# A helical minibinder on a bacterial cytidine deaminase

The surface covered in this case has two parts: a helix near the N-terminus of a bacterial cytidine deaminase, and a loop from much later in the chain. Together they offer a mixture of aromatic, polar and charged groups to a helical binder of 65 residues.

Target sequence: MTSNELLYEARTLVSRSYSPYSHFRVAAILEDADGNIYGGVNVENSSYGMTMCAERSAVFAAVAAGARTFSRMVIYSPDGPPVPCGACRQVLWEFCDSDFVITVASDGVPARDFRLGDLLPEAFQL

Starting binder: NLRKKYEAILAELFEQADETNDEDEFREIDYEAMDLADEYYEEFGDESYYKVADKSFPAFVERNQ

Folding the sequences together gives this model.
Amino acid sequence: MTSNELLYEARTLVSRSYSPYSHFRVAAILEDADGNIYGGVNVENSSYGMTMCAERSAVFAAVAAGARTFSRMVIYSPDGPPVPCGACRQVLWEFCDSDFVITVASDGVPARDFRLGDLLPEAFQL
Amino acid sequence: NLRKKYEAILAELFEQADETNDEDEFREIDYEAMDLADEYYEEFGDESYYKVADKSFPAFVERNQ
């Protein structure tokens, strides 16, 4: 699927975000090597360390479905461009290589593509 | 000119998106409109059609409740 096709799916999913503390809604759509897609939303917790990001939720769903090889991910928020956290990058590194493409999208602006290998804190500025 | 050709097609696509109540039809129109909005941005540096899309999508959701 193209990035705009995955983005459409992320936009339909994002309303299911559980984000009562930050009010920052995020959805992620992950595509496997066979073209199947898996979705996740952020699920916040009053205990900050227990908050689960959309990216990890999507990876967990995919692995539970038997997928281990991934082609791309789109991350979308209507509340501003989402920034993948360090835990999300680490979980993606378990299954993906440096050339894995992550598309970051938000309302009103063009989407941006990043390679997993290029996602360093100082290189990823919004 | 090229810019006016893009704008005419984009205007028609978003008009069609606003008129349809069929989810499959809307999805296909949105795919085409977003691809063309990307091309328009790449050619002219203008983000205006992303803002149009941001209104079109939730308007569709609302009228199909």

The target helix presents N4, E5, Y8, E9, R11 and T12, with T2 just before it, and the loop runs through D107, G108, V109 and P110. The binder's second helix lies along the target helix, gathering F26, R27, D30 and Y31 around target Y8. Its third helix reaches both R11 and the loop.

All structures and effects on binding here are predictions and may be mistaken. Each variant is made from, and compared with, the working design, meaning the best one so far.

## M34L

M34L gives a large predicted loss. Binder M34, in the second helix, rests against target N4, and with leucine in its place the binder has no reliably modelled position on the target. Both side chains are hydrophobic, so shape is the likely difference: methionine is slender and flexible, whereas leucine forks and reaches less far.

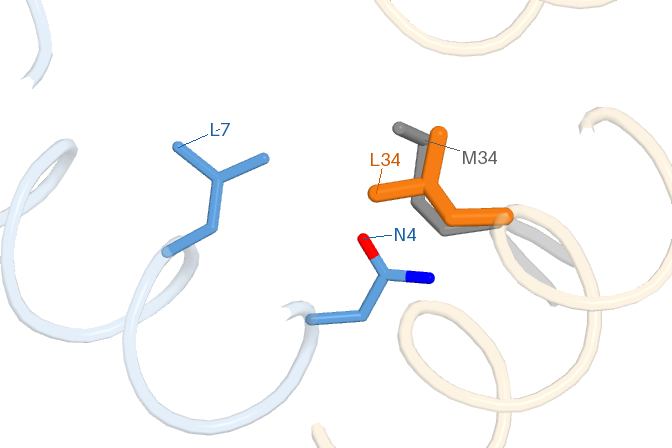
M34L beside target N4 and L7, with the old side chain in gray, the new one in orange and target residues in blue. Each close-up shows one of several predicted models, with close polar atoms joined by dashes; the text follows the consensus of the predictions, so the two can differ.

## D30Y

With D30Y, predicted binding is essentially unchanged. Binder D30 lies against target Y8. Tyrosine keeps that contact and adds a hydrogen bond to target R11, while binder R27 forms a new salt bridge with target E9. The additions bring no net benefit, perhaps because exposed polar groups must give up water to pair with each other. The working design keeps aspartate.

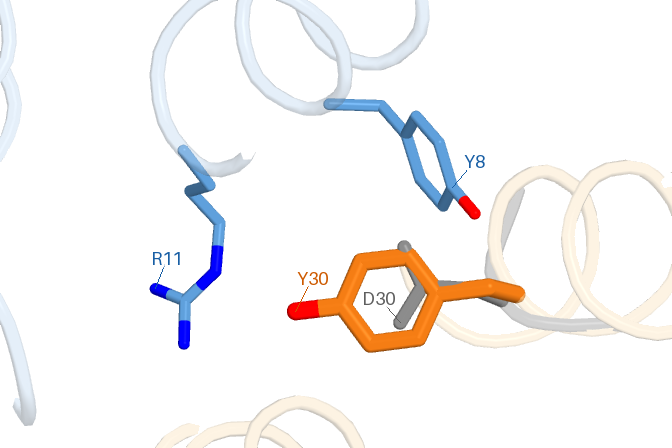
D30Y with target Y8 and R11.

## K4D

K4D also makes no appreciable difference to the prediction. This position is in the binder's first helix, where neither lysine nor aspartate keeps in touch with the target. Reversing a charge away from the interface appears to matter little, and the substitution is not kept.

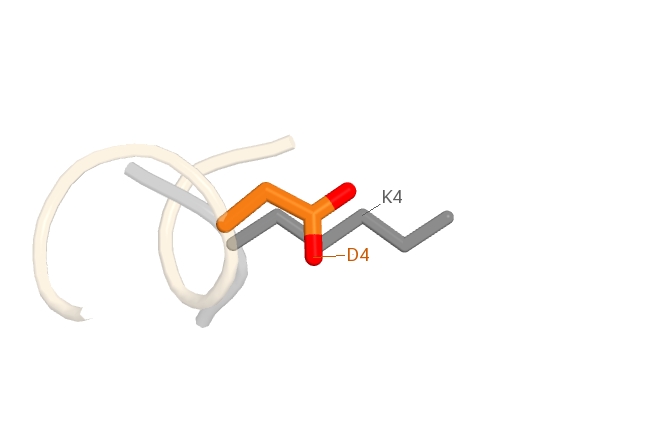
K4D, with no target residue near enough to draw.

## D30S

A predicted loss follows from D30S. The contact between binder D30 and target Y8 gives way to an uncertain binding arrangement. Since tyrosine is tolerated here, the missing negative charge is an unlikely cause; serine may simply be too small to cover the target ring.

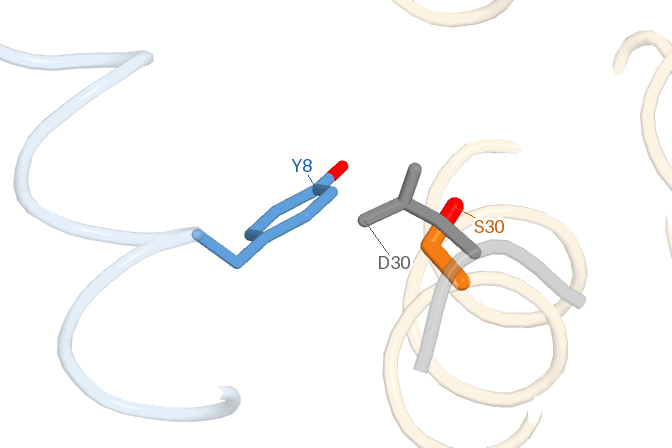
D30S next to target Y8.

## E23D/R27K

The pair E23D/R27K produces a large predicted loss. In the working design, binder E23 only grazes target Y8, while R27 lies against it. The variant preserves both charges but shortens both side chains, and it cannot be placed with confidence. Arginine's flat guanidinium group can cover an aromatic ring in a way lysine cannot, which makes R27K the likelier cause, though the two are not tested apart.

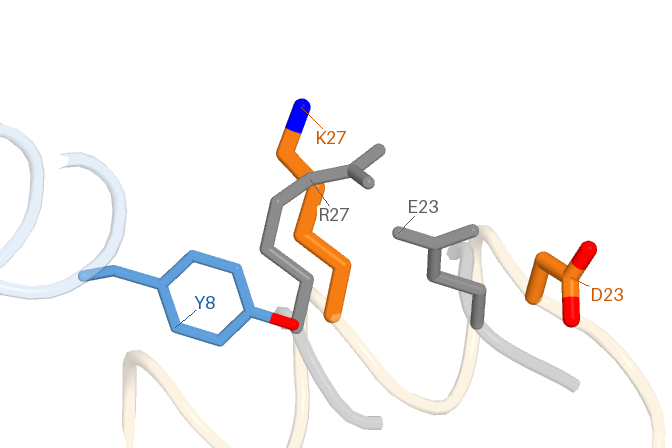
R27K and E23D near target Y8, with the variant overlaid on the earlier design's pose.

## E42R

E42R is neutral in the prediction. Although position 42 belongs to the binder's second helix, neither glutamate nor arginine makes a lasting contact with the target. A residue on an interface helix can still lie outside the interface. The working design stays as it is.

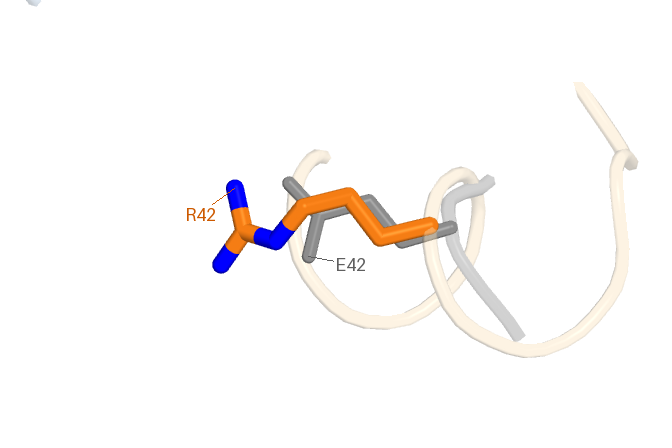
E42R, with no target residue within drawing range.

## Y31F/D38K

Combining Y31F with D38K brings a large predicted loss. Binder Y31 touches target E5 and Y8, and binder D38 hydrogen-bonds to target N4; the variant has no well-defined placement. Phenylalanine removes a hydroxyl, while lysine replaces a short hydrogen-bond acceptor with a long, positively charged donor. Disrupting the bond to N4 is a plausible explanation, but either substitution could contribute.

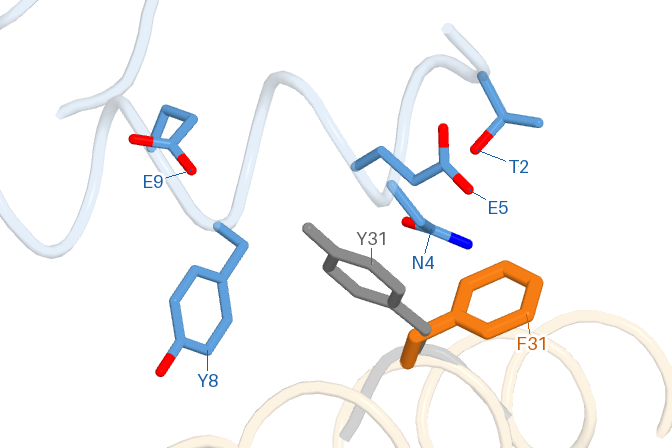
Y31F, superimposed on the earlier design's pose, with target T2, N4, E5, Y8 and E9.

## D30F

D30F yields a predicted gain and enters the working design. Where aspartate meets only target Y8, phenylalanine lies against both Y8 and R11, and the salt bridge from binder R27 to target E9 appears again. An aromatic ring suits this spot, since it can cover both a neighboring ring and the long side chain of an arginine.

Tyrosine produces the same salt bridge without a gain, so the bridge alone does not explain the result. Phenylalanine may do better because it offers the ring without a hydroxyl to accommodate.

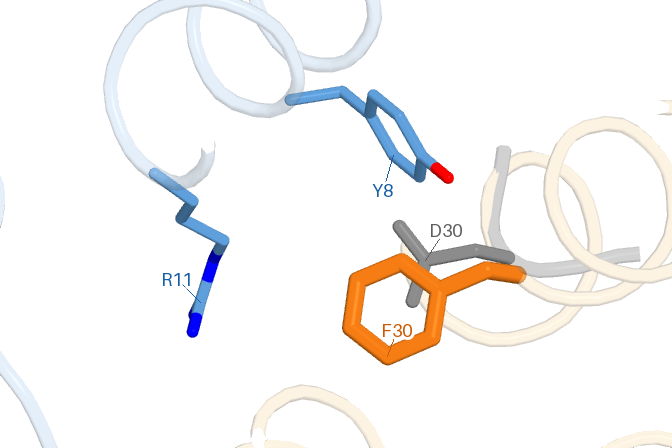
D30F alongside target Y8 and R11.

## F26H

The prediction shows a further gain for F26H. Binder F26, early in the second helix, makes a nonpolar contact with target Y8. Histidine retains the contact and adds a hydrogen bond to the same residue. Tyrosine has both a ring and a hydroxyl, and a small polar ring is probably the better partner here because it can serve both. H26 is carried forward with F30.

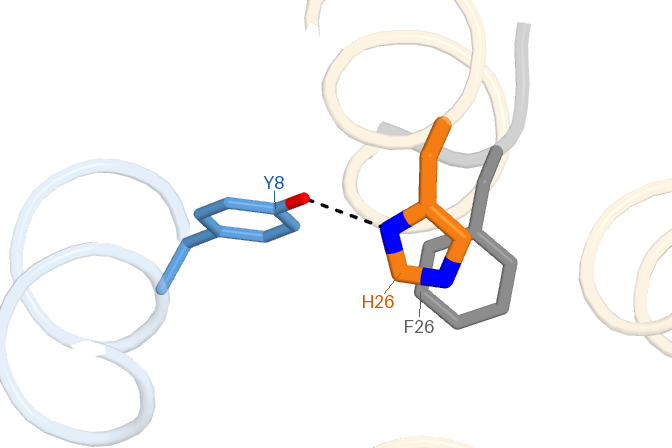
F26H and target Y8.

## V61K

V61K results in a large predicted loss. Neither valine nor lysine at this position in the binder's third helix makes a persistent contact with the target, so the contacts do not explain the outcome. The working design keeps valine.

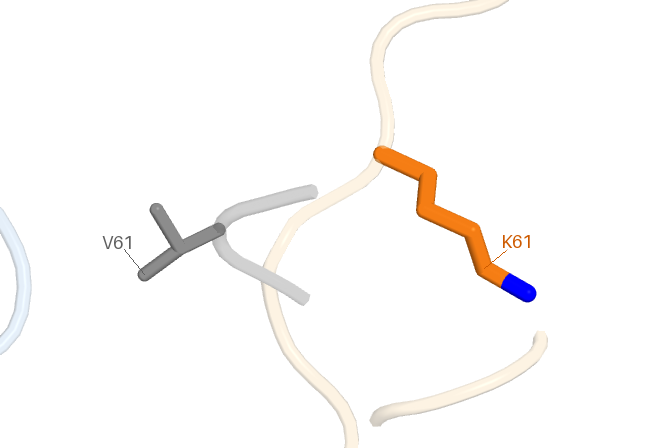
V61K, with the old binder laid onto the new pose and no target residue close enough to show.

## F30I

For F30I the outcome is a large predicted loss. Binder F30 lies against target Y8, and isoleucine leaves the complex poorly defined. Hydrophobicity alone is evidently insufficient: a side chain branched close to the backbone probably cannot reproduce the reach and flat face of the ring.

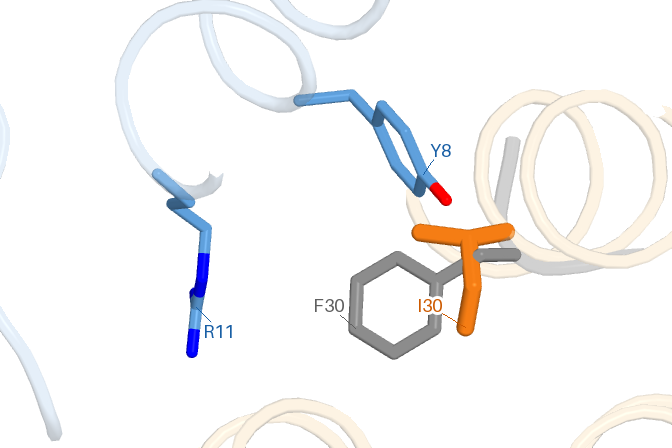
F30I near target Y8 and R11.

## Y41D/F57W

Y41D/F57W leads to a large predicted loss. Binder Y41 covers target P110, and binder F57 sits against target Y8, R11 and T12. With both replaced, no dependable arrangement emerges. Aspartate removes an aromatic face of the kind that suits proline, and tryptophan may be too bulky for the space phenylalanine fills. Their separate effects are unknown.

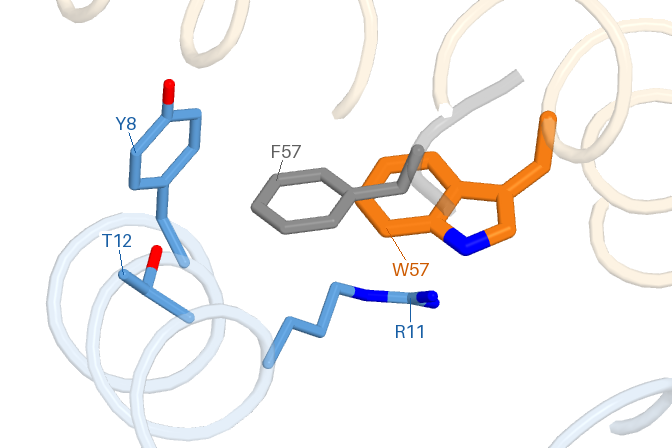
F57W with target Y8, R11 and T12, the variant placed on the earlier design's pose.

## V61L

V61L brings a predicted gain. Binder V61 has no regular contact with the target, but the longer leucine reaches target T12, extending the patch beside binder F57. Leucine also favors a helix more than valine does. Lysine is long and helix-friendly too, yet fares badly, so the benefit probably depends on having a nonpolar tip next to the threonine. L61 joins the working design.

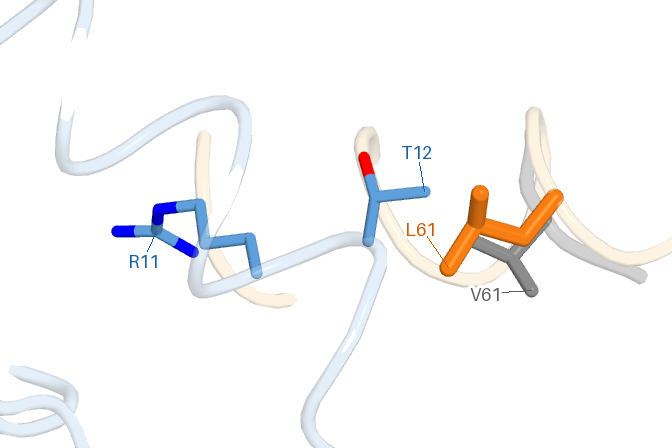
V61L beside target R11 and T12.

## R27Q/D54E

A large predicted loss accompanies R27Q/D54E, and the binder's position becomes uncertain. Binder R27 lies against target Y8 and pairs with target E9, a salt bridge that neutral glutamine cannot make.

Binder D54, in the third helix, has mixed surroundings. It forms a salt bridge with target R11 and a hydrogen bond to the backbone of G108, but also touches the like-charged D107. Glutamate keeps the charge on a longer arm, which may fit this spot poorly. Either change could account for the result.

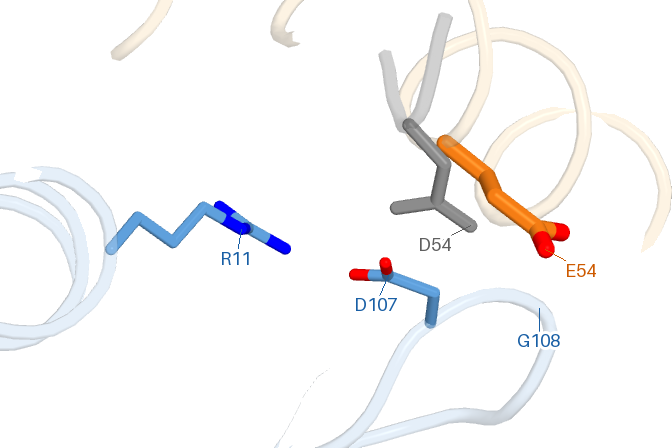
D54E among target R11, D107 and G108.

## M34Y

M34Y causes a large predicted loss. The contact of binder M34 with target N4 is again replaced by an unresolved binding arrangement. With both leucine and tyrosine doing poorly, the site appears to favor a narrow, adaptable chain over a branched or rigid one.

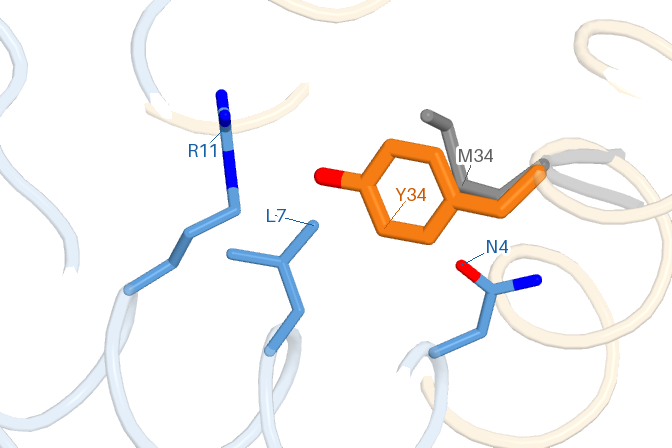
M34Y with target N4, L7 and R11.

## F30I with L61 present

Made in the working design that now contains L61, F30I again gives a large predicted loss. The ring that meets target Y8 is gone, and the binder once more lacks a settled position. The added contact at target T12 apparently cannot compensate.

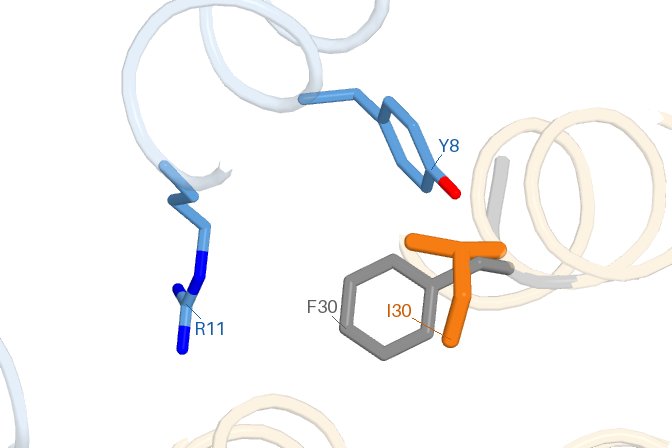
F30I shown with target Y8 and R11.

## Y41E/D54T

The variant Y41E/D54T shows a large predicted loss and cannot be reliably positioned. Glutamate replaces the binder ring that covers target P110. Threonine gives up the salt bridge from binder D54 to target R11 and puts a β-branched residue into a helix. Both variants that make position 41 acidic fare badly, which suggests that its ring matters, but each includes a second substitution.

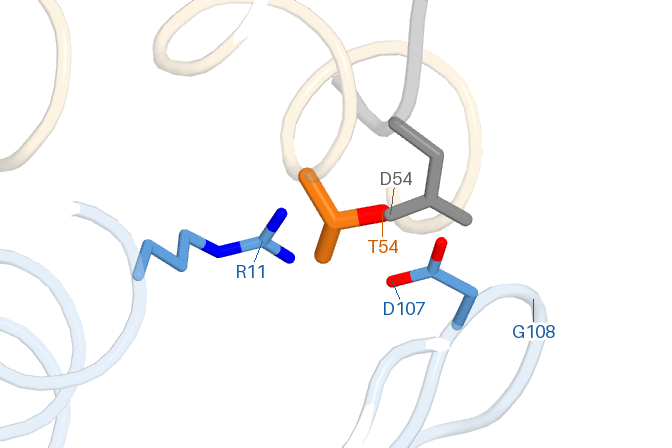
D54T near target R11, D107 and G108, with the variant set onto the earlier design's pose.

## D54N

On its own, D54N gives a predicted loss. Asparagine still touches target D107 and removes the repulsion between like charges, but the salt bridge to target R11 and the hydrogen bond to the G108 backbone both disappear. One reading is that a polar group of similar size remains in the interface without the partners that made it worthwhile.

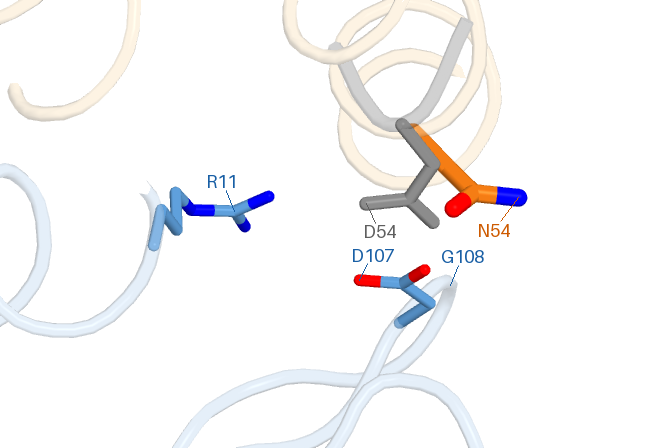
D54N with target R11, D107 and G108.

## Y31K/D54A

Y31K/D54A produces a predicted gain, and both substitutions are kept. Binder Y31 touches target E5 and Y8, whereas K31 lies against N4 and E5. Its positive charge should suit the neighboring glutamate, although no salt bridge is modelled.

Binder A54, like asparagine, touches target D107 while giving up the bonds to R11 and G108 and avoiding the charge repulsion. Unlike asparagine, it leaves no polar side chain unsatisfied, and it strongly favors a helix. These are possible advantages only: neither substitution is tested alone, and K31 could be offsetting a cost at position 54.

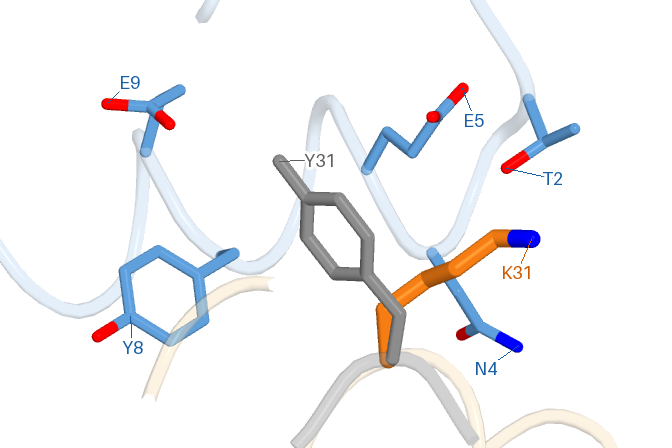
Y31K with target T2, N4, E5, Y8 and E9.

## The resulting design

The best design overall carries F26H/D30F/Y31K/D54A/V61L. It shows a large predicted gain over the starting binder, and its interface is modelled with confidence.

Final binder: NLRKKYEAILAELFEQADETNDEDEHREIFKEAMDLADEYYEEFGDESYYKVAAKSFPAFLERNQ

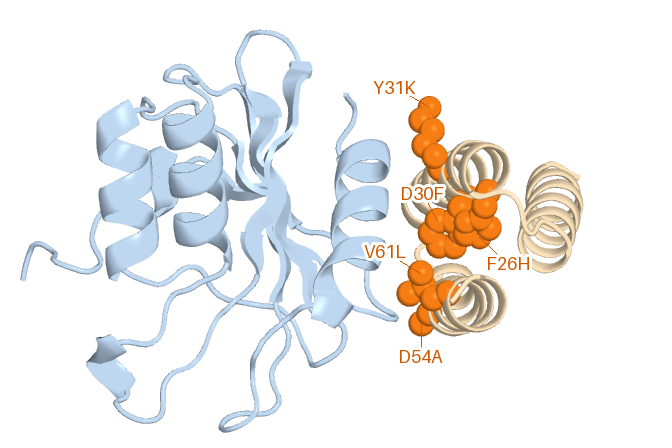
The whole final complex, with the target in pale blue, the binder in pale orange and side chains that differ from the start as orange spheres.

## What this target wants from a binder

The predictions favor an interface centered on target Y8. The binder surrounds it with a hydrogen-bonding histidine at 26, phenylalanines at 30 and 57, and an arginine at 27 that also pairs with target E9. The evidence is most direct at 26 and 30. Position 30 does best with a plain aromatic ring, while serine and isoleucine are to be avoided.

Around target N4, the predictions favor methionine at binder position 34 over leucine or tyrosine, with D35 and D38 retained as hydrogen-bond partners. Farther along the target helix, T12 is best met by leucine at 61, where lysine fares badly.

On the target loop, binder Y41 and E47 meet P110, and Y50 spans G108 to P110; of these, E47 and Y50 are untested. Lysine at 31, next to target E5, and alanine at 54, next to target D107, are favored as a pair, so the salt bridge to R11 is dispensable in that setting. Asparagine at 54 is disfavored.

Shortening R27, reversing the charge of D38, making Y41 acidic and enlarging F57 all call for caution, though each is seen only alongside another substitution. Charge reversals at binder positions 4 and 42 offer no predicted benefit. Throughout, the predictions favor side chains that match the local shape, and a replacement that merely preserves charge or hydrophobicity is often not enough.